User: The target is NH(3)-dependent NAD(+) synthetase (nadE) from Coprothermobacter proteolyticus, and the binder is a 124-residue nanobody.

Target sequence: MNTAMEETQRIEQFLRKALVSERKHGYLIGVSGGLDSAVVLKLLVQAVGKENVLGLILPDRDTEKKSTTLARSLLEQEKVPYKVISMTPLLRHLGVYKDMPLFLLPTRGLKESIVRRFYNDYTKKLNKPVFFAQWEEPPTQLPYFYEGIAYYRIKHRVRMATLYYYAEKNDYLLVGCTNLSERLIGFYVKYGDDVCDVAPIAHLYKTEVRQLSEYLSVPEDIRNRPPSPDLIPGITDEYSLGINYETLDQILAGLEEGKTAEDLKQLFPADIVELVINQVKFTQKLEGKPYMLKRA

Starting nanobody: DVQLVESGGGLVQPGGSLRLSCAASGFNFDHYAVGWFRQAPGKEREFIGAISFSGGSTYYAVSEKGRFTISRDNSKNTLYLQMNSLRPEDTAVYYCAAQQGWYDLEDSSEFRYWGQGTLVTVSS

Predicted structure:
Amino acid sequence: MNTAMEETQRIEQFLRKALVSERKHGYLIGVSGGLDSAVVLKLLVQAVGKENVLGLILPDRDTEKKSTTLARSLLEQEKVPYKVISMTPLLRHLGVYKDMPLFLLPTRGLKESIVRRFYNDYTKKLNKPVFFAQWEEPPTQLPYFYEGIAYYRIKHRVRMATLYYYAEKNDYLLVGCTNLSERLIGFYVKYGDDVCDVAPIAHLYKTEVRQLSEYLSVPEDIRNRPPSPDLIPGITDEYSLGINYETLDQILAGLEEGKTAEDLKQLFPADIVELVINQVKFTQKLEGKPYMLKRA
Amino acid sequence: DVQLVESGGGLVQPGGSLRLSCAASGFNFDHYAVGWFRQAPGKEREFIGAISFSGGSTYYAVSEKGRFTISRDNSKNTLYLQMNSLRPEDTAVYYCAAQQGWYDLEDSSEFRYWGQGTLVTVSS
Repeated sequence: MNTAMEETQRIEQFLRKALVSERKHGYLIGVSGGLDSAVVLKLLVQAVGKENVLGLILPDRDTEKKSTTLARSLLEQEKVPYKVISMTPLLRHLGVYKDMPLFLLPTRGLKESIVRRFYNDYTKKLNKPVFFAQWEEPPTQLPYFYEGIAYYRIKHRVRMATLYYYAEKNDYLLVGCTNLSERLIGFYVKYGDDVCDVAPIAHLYKTEVRQLSEYLSVPEDIRNRPPSPDLIPGITDEYSLGINYETLDQILAGLEEGKTAEDLKQLFPADIVELVINQVKFTQKLEGKPYMLKRA
Repeated sequence: DVQLVESGGGLVQPGGSLRLSCAASGFNFDHYAVGWFRQAPGKEREFIGAISFSGGSTYYAVSEKGRFTISRDNSKNTLYLQMNSLRPEDTAVYYCAAQQGWYDLEDSSEFRYWGQGTLVTVSS
């Protein structure tokens, strides 16, 4: 990564150029209360001005209250117009909350405990963290396994649909907030949070986005939060991955530099290196086009 | 049970001042932007101004420049409208309203909760 100042200027120019190229007047952004969307929001305001940015906060029943509070505070501080639109009625109408009967649990703390117990059980039975295991056919019946996958993924897809509706209503481009670490290991939902018109931090590792956040003066209470998709009670990025971002990004950067699996196993646990390398290879297949016949 | 209850309306002479209050209950007042609208007899409902959830931003209709001031006290769950230099054309029913967000503030359809209104009459 260039210096934070150089990288900021480079991204700002990219954002301005995309508006001109697409003949659009502004950007629509989902603001989660997390680090990545906060960094992108700061970059947008500096690039195109606060009046040409519209924020959406899209909580559902399982969204942590602090996420919405931090998102609101940041948008107010940046003086960006925004709406808060609960996804709960739509997800309830689809029946999503019935598949995972968390509503029977009276507190968020109890919900988090039960969810973590299921994740721990899955990790033991699948002998790997749930994020990596979700792509495999389970060797035995696991209760709520496919329901959990659908539960998690539909939330991203409902957010994507809502974001594009408002982008098109305003003749704005949708900006995505996915970083390089997430893209390389597939830590996104296909046809969900990976879908956007412009992706200004897709070339930066998570740890590089954190460095940029300091330069951009992102509030400390956002910068110091554990990364989380905030979709399932109790589940952070690193809990789902079983790897912290510092370790993950060092492995990914090593691969970018041309280090072999054996080189990396000298520095990191062999099982983690294998998980990351295999996931990177698998994710490359996910970014392919739909299966199509070639024209005869 | 969500309520917004306006008070402080009444009869005032031209050039006078009046302070309206709006007491909120049954929802998280400090999570909402709140604002004032008014409706004169035979006219459509008109936006006056709004204040953000924290009180950090205010926005006023162009027509109300300098005469009206909006404030809030989140510890009391109360919104205020200070009206100065009142004119007969300010005669209306004044409503408080609340919105989750800070968006399209002049569009009354974007406000979720409404008070029942308080009458202000400006007459000599």

What site does the nanobody face?

Expert: The modelled site combines the target's helical residues K65, R72, S73, E76 and N170, strand residues L54, Y82, K83 and V84, and loop residues K79 and P81. Numbering is sequential along each chain, not by an antibody scheme. All structures and binding effects here are computed, not measured.

User: In the nanobody's CDR1, H31 rests against target R72. Does H31Q reduce binding to the target?

Expert: Yes, it is predicted to reduce it. The mutant has no reliable pose, so its contacts cannot explain the drop. Possibly a flexible, neutral amide is a poor replacement for the histidine ring against arginine. The starting design remains the parent sequence, the one each new mutant is built on and compared with.

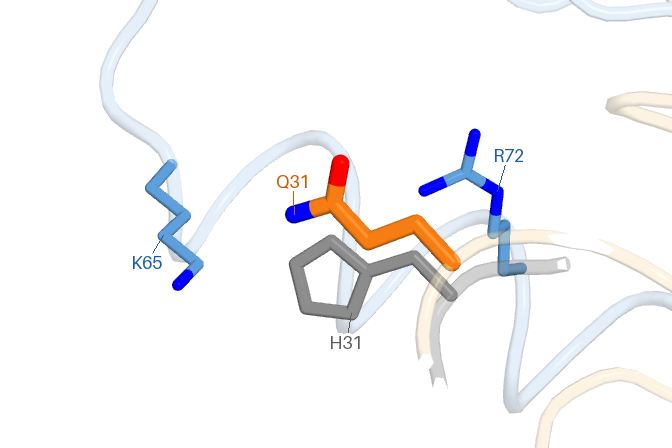
H31Q with target K65 and R72, showing the old side chain in gray, the new one in orange and target residues in blue. These views use one predicted model apiece and draw its polar contacts as dashes; some don't hold up in repeat predictions, and the text doesn't count them.

User: H31D replaces the same histidine beside target R72. Describe how this mutant binds compared with the parent sequence.

Expert: It is predicted to bind far more weakly, and it cannot be placed on the target with confidence. An acid near arginine sounds attractive, but aspartate may be too short to reach a positive partner while also giving up the ring's packing. The parent sequence keeps H31.

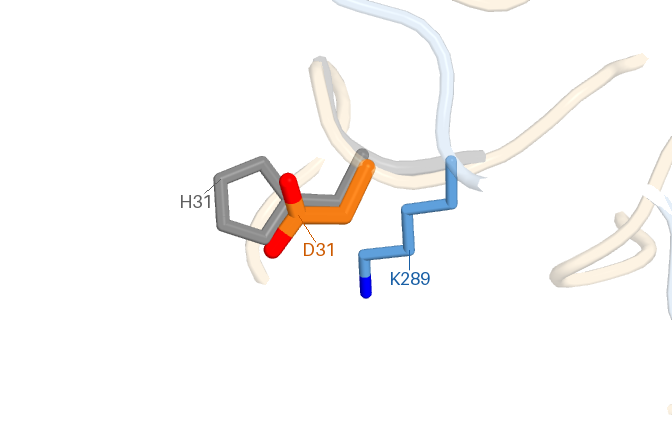
H31D, with the old binder overlaid on the new pose and target K289 drawn.

User: In CDR3, W102 lies against target Y82, and their backbones hydrogen-bond. Does W102L cost us anything in binding?

Expert: Yes, much of the predicted binding is lost, and no dependable pose emerges. Leucine has the same backbone groups, so the likely loss is the broad indole surface, which may hold this stretch of the loop against the target strand. W102 stays.

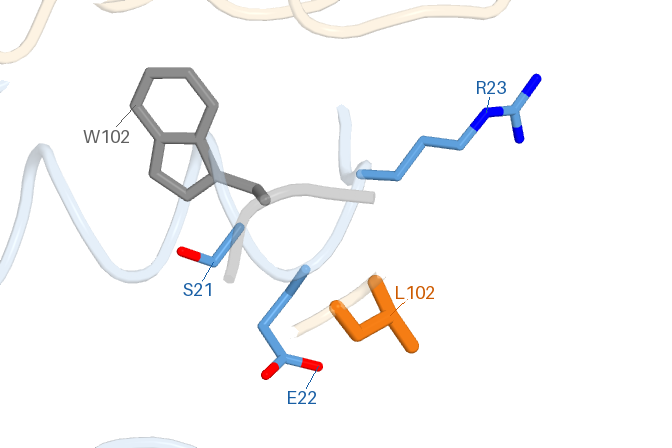
W102L, with the old binder overlaid on the new pose and target S21, E22 and R23 drawn.

User: Return to the nanobody's H31, which touches target R72. Determine whether binding rises after H31E.

Expert: Yes, predicted binding rises. E31 still lies against target R72, adds a backbone hydrogen bond to it, and forms a salt bridge with target K65. Glutamine has similar length without the charge, and aspartate has the charge with less reach, which suggests that both properties are needed. H31E joins the parent sequence.

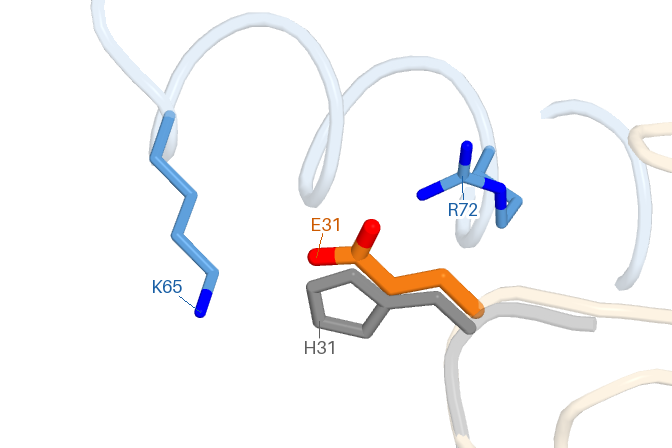
H31E with target K65 and R72.

User: G101 in CDR3 only grazes target Y82, K83 and V84. G101Y would impair recognition of the target. True?

Expert: True, recognition is predicted to be severely impaired, with no trustworthy pose. Light contact does not necessarily mean spare room. A tyrosine ring may crowd the target strand, or the loop may need a backbone shape that glycine adopts more easily. G101 is retained.

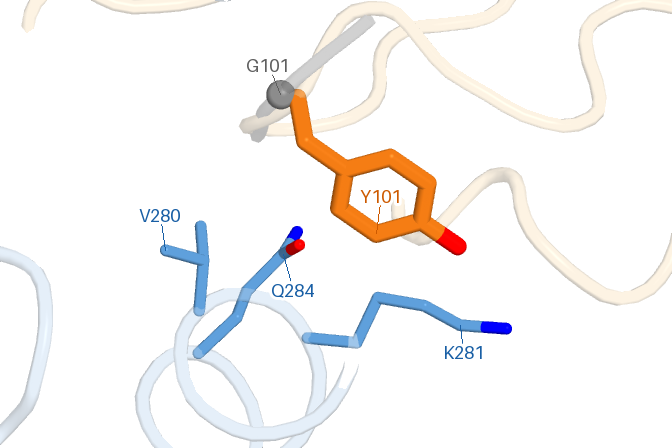
G101Y, with the old binder overlaid on the new pose and target V280, K281 and Q284 drawn.

User: Its neighbour Q100 sits against target V84. Does Q100M reduce binding?

Expert: Yes, it sharply reduces predicted binding, and the mutant's placement is uncertain. Methionine might seem a good match for valine, but target R72 is also nearby, so this position may need a polar tip as well as packing. The parent sequence is unchanged.

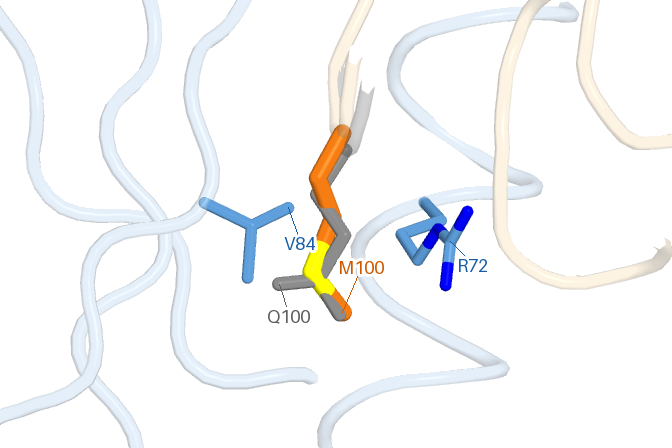
Q100M with target R72 and V84.

User: In CDR2, S52 hydrogen-bonds to target E76. How does the S52N mutant bind compared with the parent sequence?

Expert: It is expected to bind far more weakly. There is no convincing pose to inspect, but serine's small hydroxyl plausibly meets the carboxylate at a distance that the longer, bulkier amide cannot match. S52 stays.

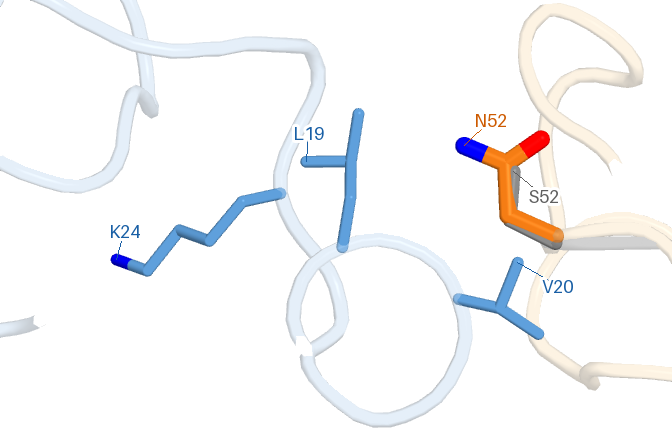
S52N, with the old binder overlaid on the new pose and target L19, V20 and K24 drawn.

User: The nanobody's S54 also hydrogen-bonds to target E76. Does S54N cost us any binding?

Expert: Yes, binding is lost in the prediction. N54 gives up that hydrogen bond and only brushes target S73 and E76. Elsewhere, binder S52 gains packing against target E76, and binder Y103 against target P81. However, binder E31 no longer rests on target R72, nor binder Q100 on target V84, and the backbone hydrogen bond from binder G56 to target E76 disappears. The larger side chain seems to shift the nanobody's seating across all three CDRs. S54 is kept.

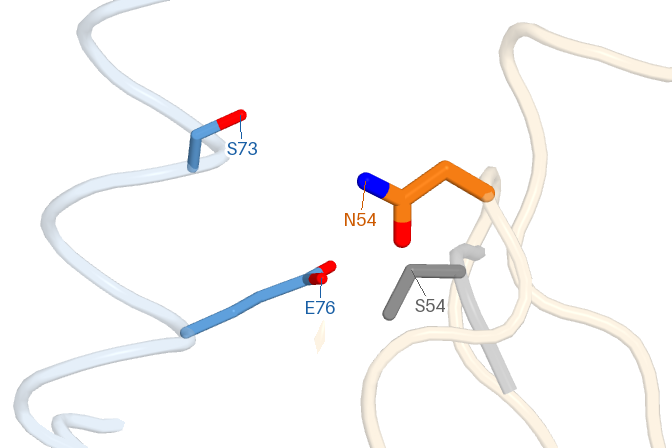
S54N with target S73 and E76.

User: Consider the nanobody's Q100 again, in contact with target V84. Determine whether binding rises after Q100E.

Expert: Yes, computed binding rises. E100 keeps the packing against target V84, makes a backbone-to-backbone hydrogen bond with it, and forms a salt bridge with target R72. Binder G56 loses its backbone hydrogen bond to target E76, apparently a smaller price. Glutamate probably suits the position because it preserves glutamine's shape while adding a complementary charge, which methionine cannot supply. The parent sequence now carries H31E and Q100E.

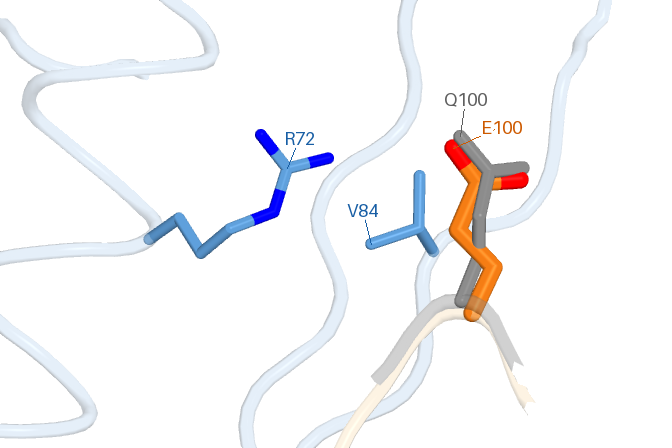
Q100E with target R72 and V84.

User: F53 in CDR2 lies across target R72 and E76. F53Y would impair recognition. True?

Expert: Not true; recognition is predicted to improve slightly. Y53 keeps the ring against both residues and adds a hydrogen bond to the backbone of target S73. The small gain fits a hydroxyl extending a contact that is already in place. F53Y is carried forward with the two glutamates.

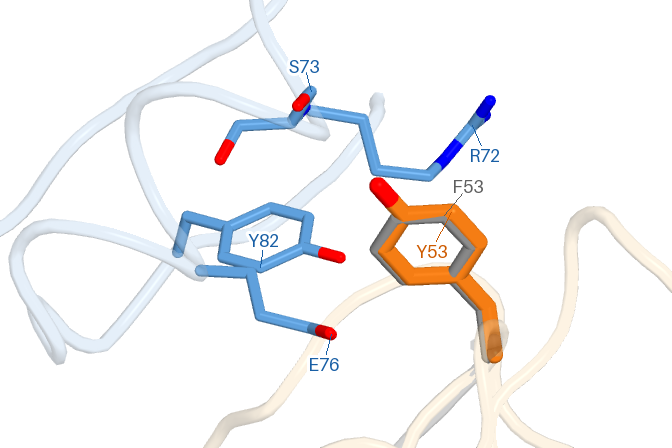
F53Y with target R72, S73, E76 and Y82.

User: The nanobody's G56 now makes only glancing contact with target E76. Does G56N reduce binding?

Expert: No, predicted binding holds at about the same level. N56 likewise hardly meets target E76. Binder Y53 gains a hydrogen bond to that glutamate, while binder Y103 loses one to target N170, and these changes may offset each other. The position seems peripheral enough to accept asparagine, but with no clear benefit the parent sequence keeps G56.

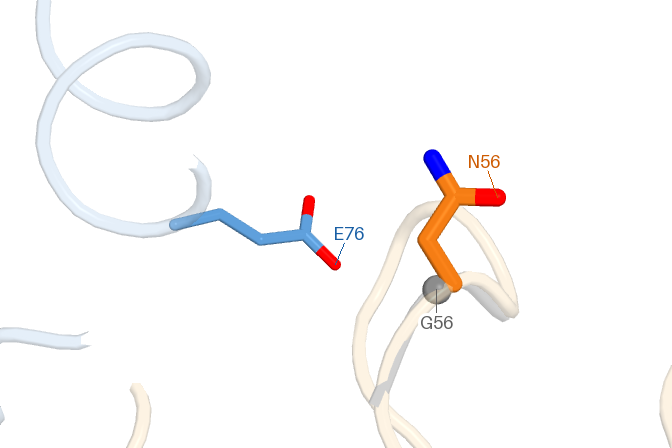
G56N with target E76.

User: The nanobody's E100 has a salt bridge to target R72, plus packing and a backbone hydrogen bond with target V84. Describe how the E100F mutant binds compared with the parent sequence.

Expert: It is predicted to bind far more weakly, without a well-defined pose. Phenylalanine cannot make the salt bridge, and its bulk may disturb the backbone pairing. Together with the methionine result, this suggests that hydrophobic side chains are a poor fit here despite the neighbouring valine. E100 stays.

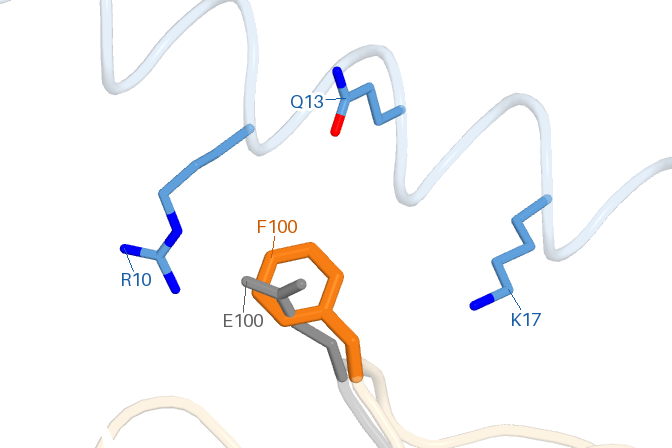
E100F, with the old binder overlaid on the new pose and target R10, Q13 and K17 drawn.

User: Y103 in CDR3 nestles against target L54 and K83 and hydrogen-bonds to target N170. Does Y103G cost us anything?

Expert: Yes, the predicted loss of binding is large, and the mutant finds no settled position. Glycine removes both the ring and the hydroxyl, and it may also loosen the loop. This substitution cannot separate those effects. Y103 is retained.

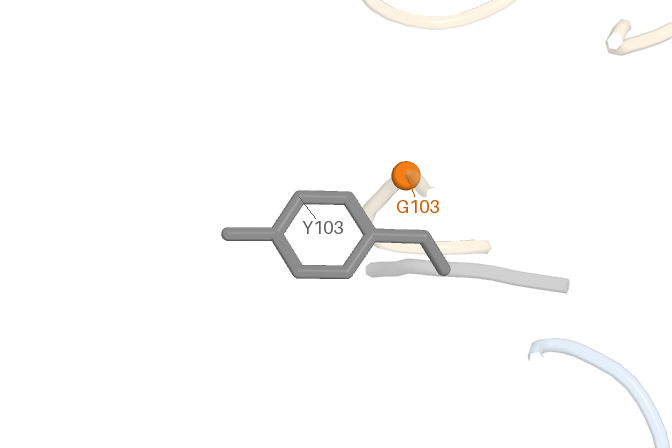
Y103G, with the old binder overlaid on the new pose.

User: The nanobody's E31 pairs with target K65 and leans on target R72. Determine whether binding rises after E31Y.

Expert: No, predicted binding falls steeply. Y31 still lies against target R72, but the salt bridge to target K65 is gone. Packing alone appears unable to replace a negative charge with enough reach, consistent with glutamate ranking above every other residue tried here. E31 stays.

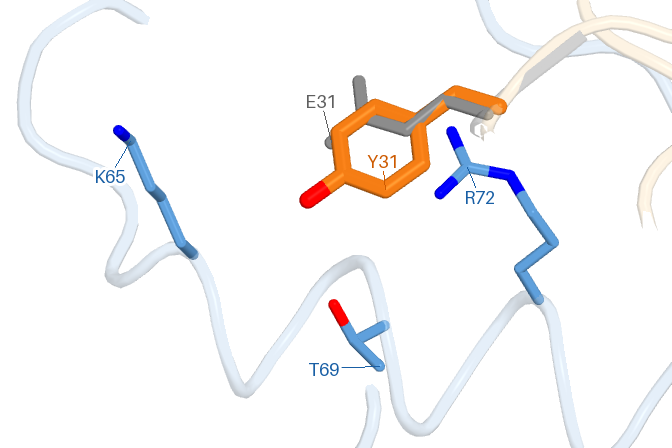
E31Y with target K65, T69 and R72.

User: Which design ranks best overall?

Expert: The nanobody carrying H31E, F53Y and Q100E. Its predicted binding is far better than the starting design's, although the modelled interface is only moderately confident.

Final sequence: DVQLVESGGGLVQPGGSLRLSCAASGFNFDEYAVGWFRQAPGKEREFIGAISYSGGSTYYAVSEKGRFTISRDNSKNTLYLQMNSLRPEDTAVYYCAAQEGWYDLEDSSEFRYWGQGTLVTVSS

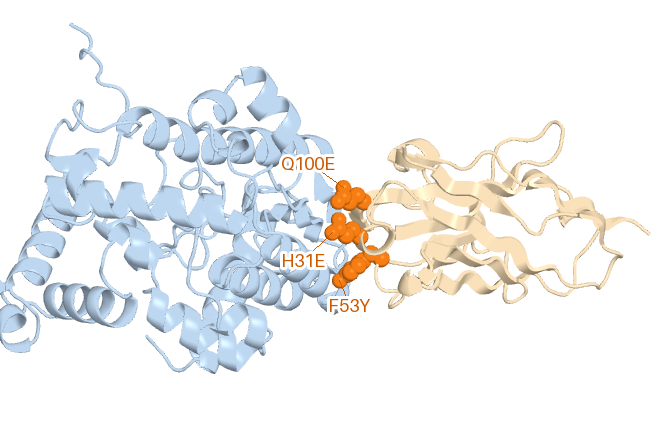
The whole final complex, with the target in pale blue, the binder in pale orange and the side chains that differ from the start as orange spheres.

User: What does this target want from a binder?

Expert: The predictions favor glutamates that reach the site's positive charges: binder E31 to target K65, and binder E100 to target R72. Binder E110 similarly pairs with target K83, though no mutant tests it.

In CDR2, they favor small hydroxyl side chains at 52 and 54 to hydrogen-bond with target E76, and an aromatic ring at 53 across target R72 and E76, with tyrosine slightly ahead of phenylalanine. In CDR3, they favor backbone pairing with target Y82 and V84, with glycine at 101, tryptophan at 102, and tyrosine at 103 to meet target L54, K83 and N170. Binder position 56 accepts glycine or asparagine about equally.

They disfavor glutamine, aspartate or tyrosine at binder position 31, hydrophobic replacements at 100, asparagine at 52 or 54, a bulky ring at 101, and removal of the aromatic side chains at 102 or 103.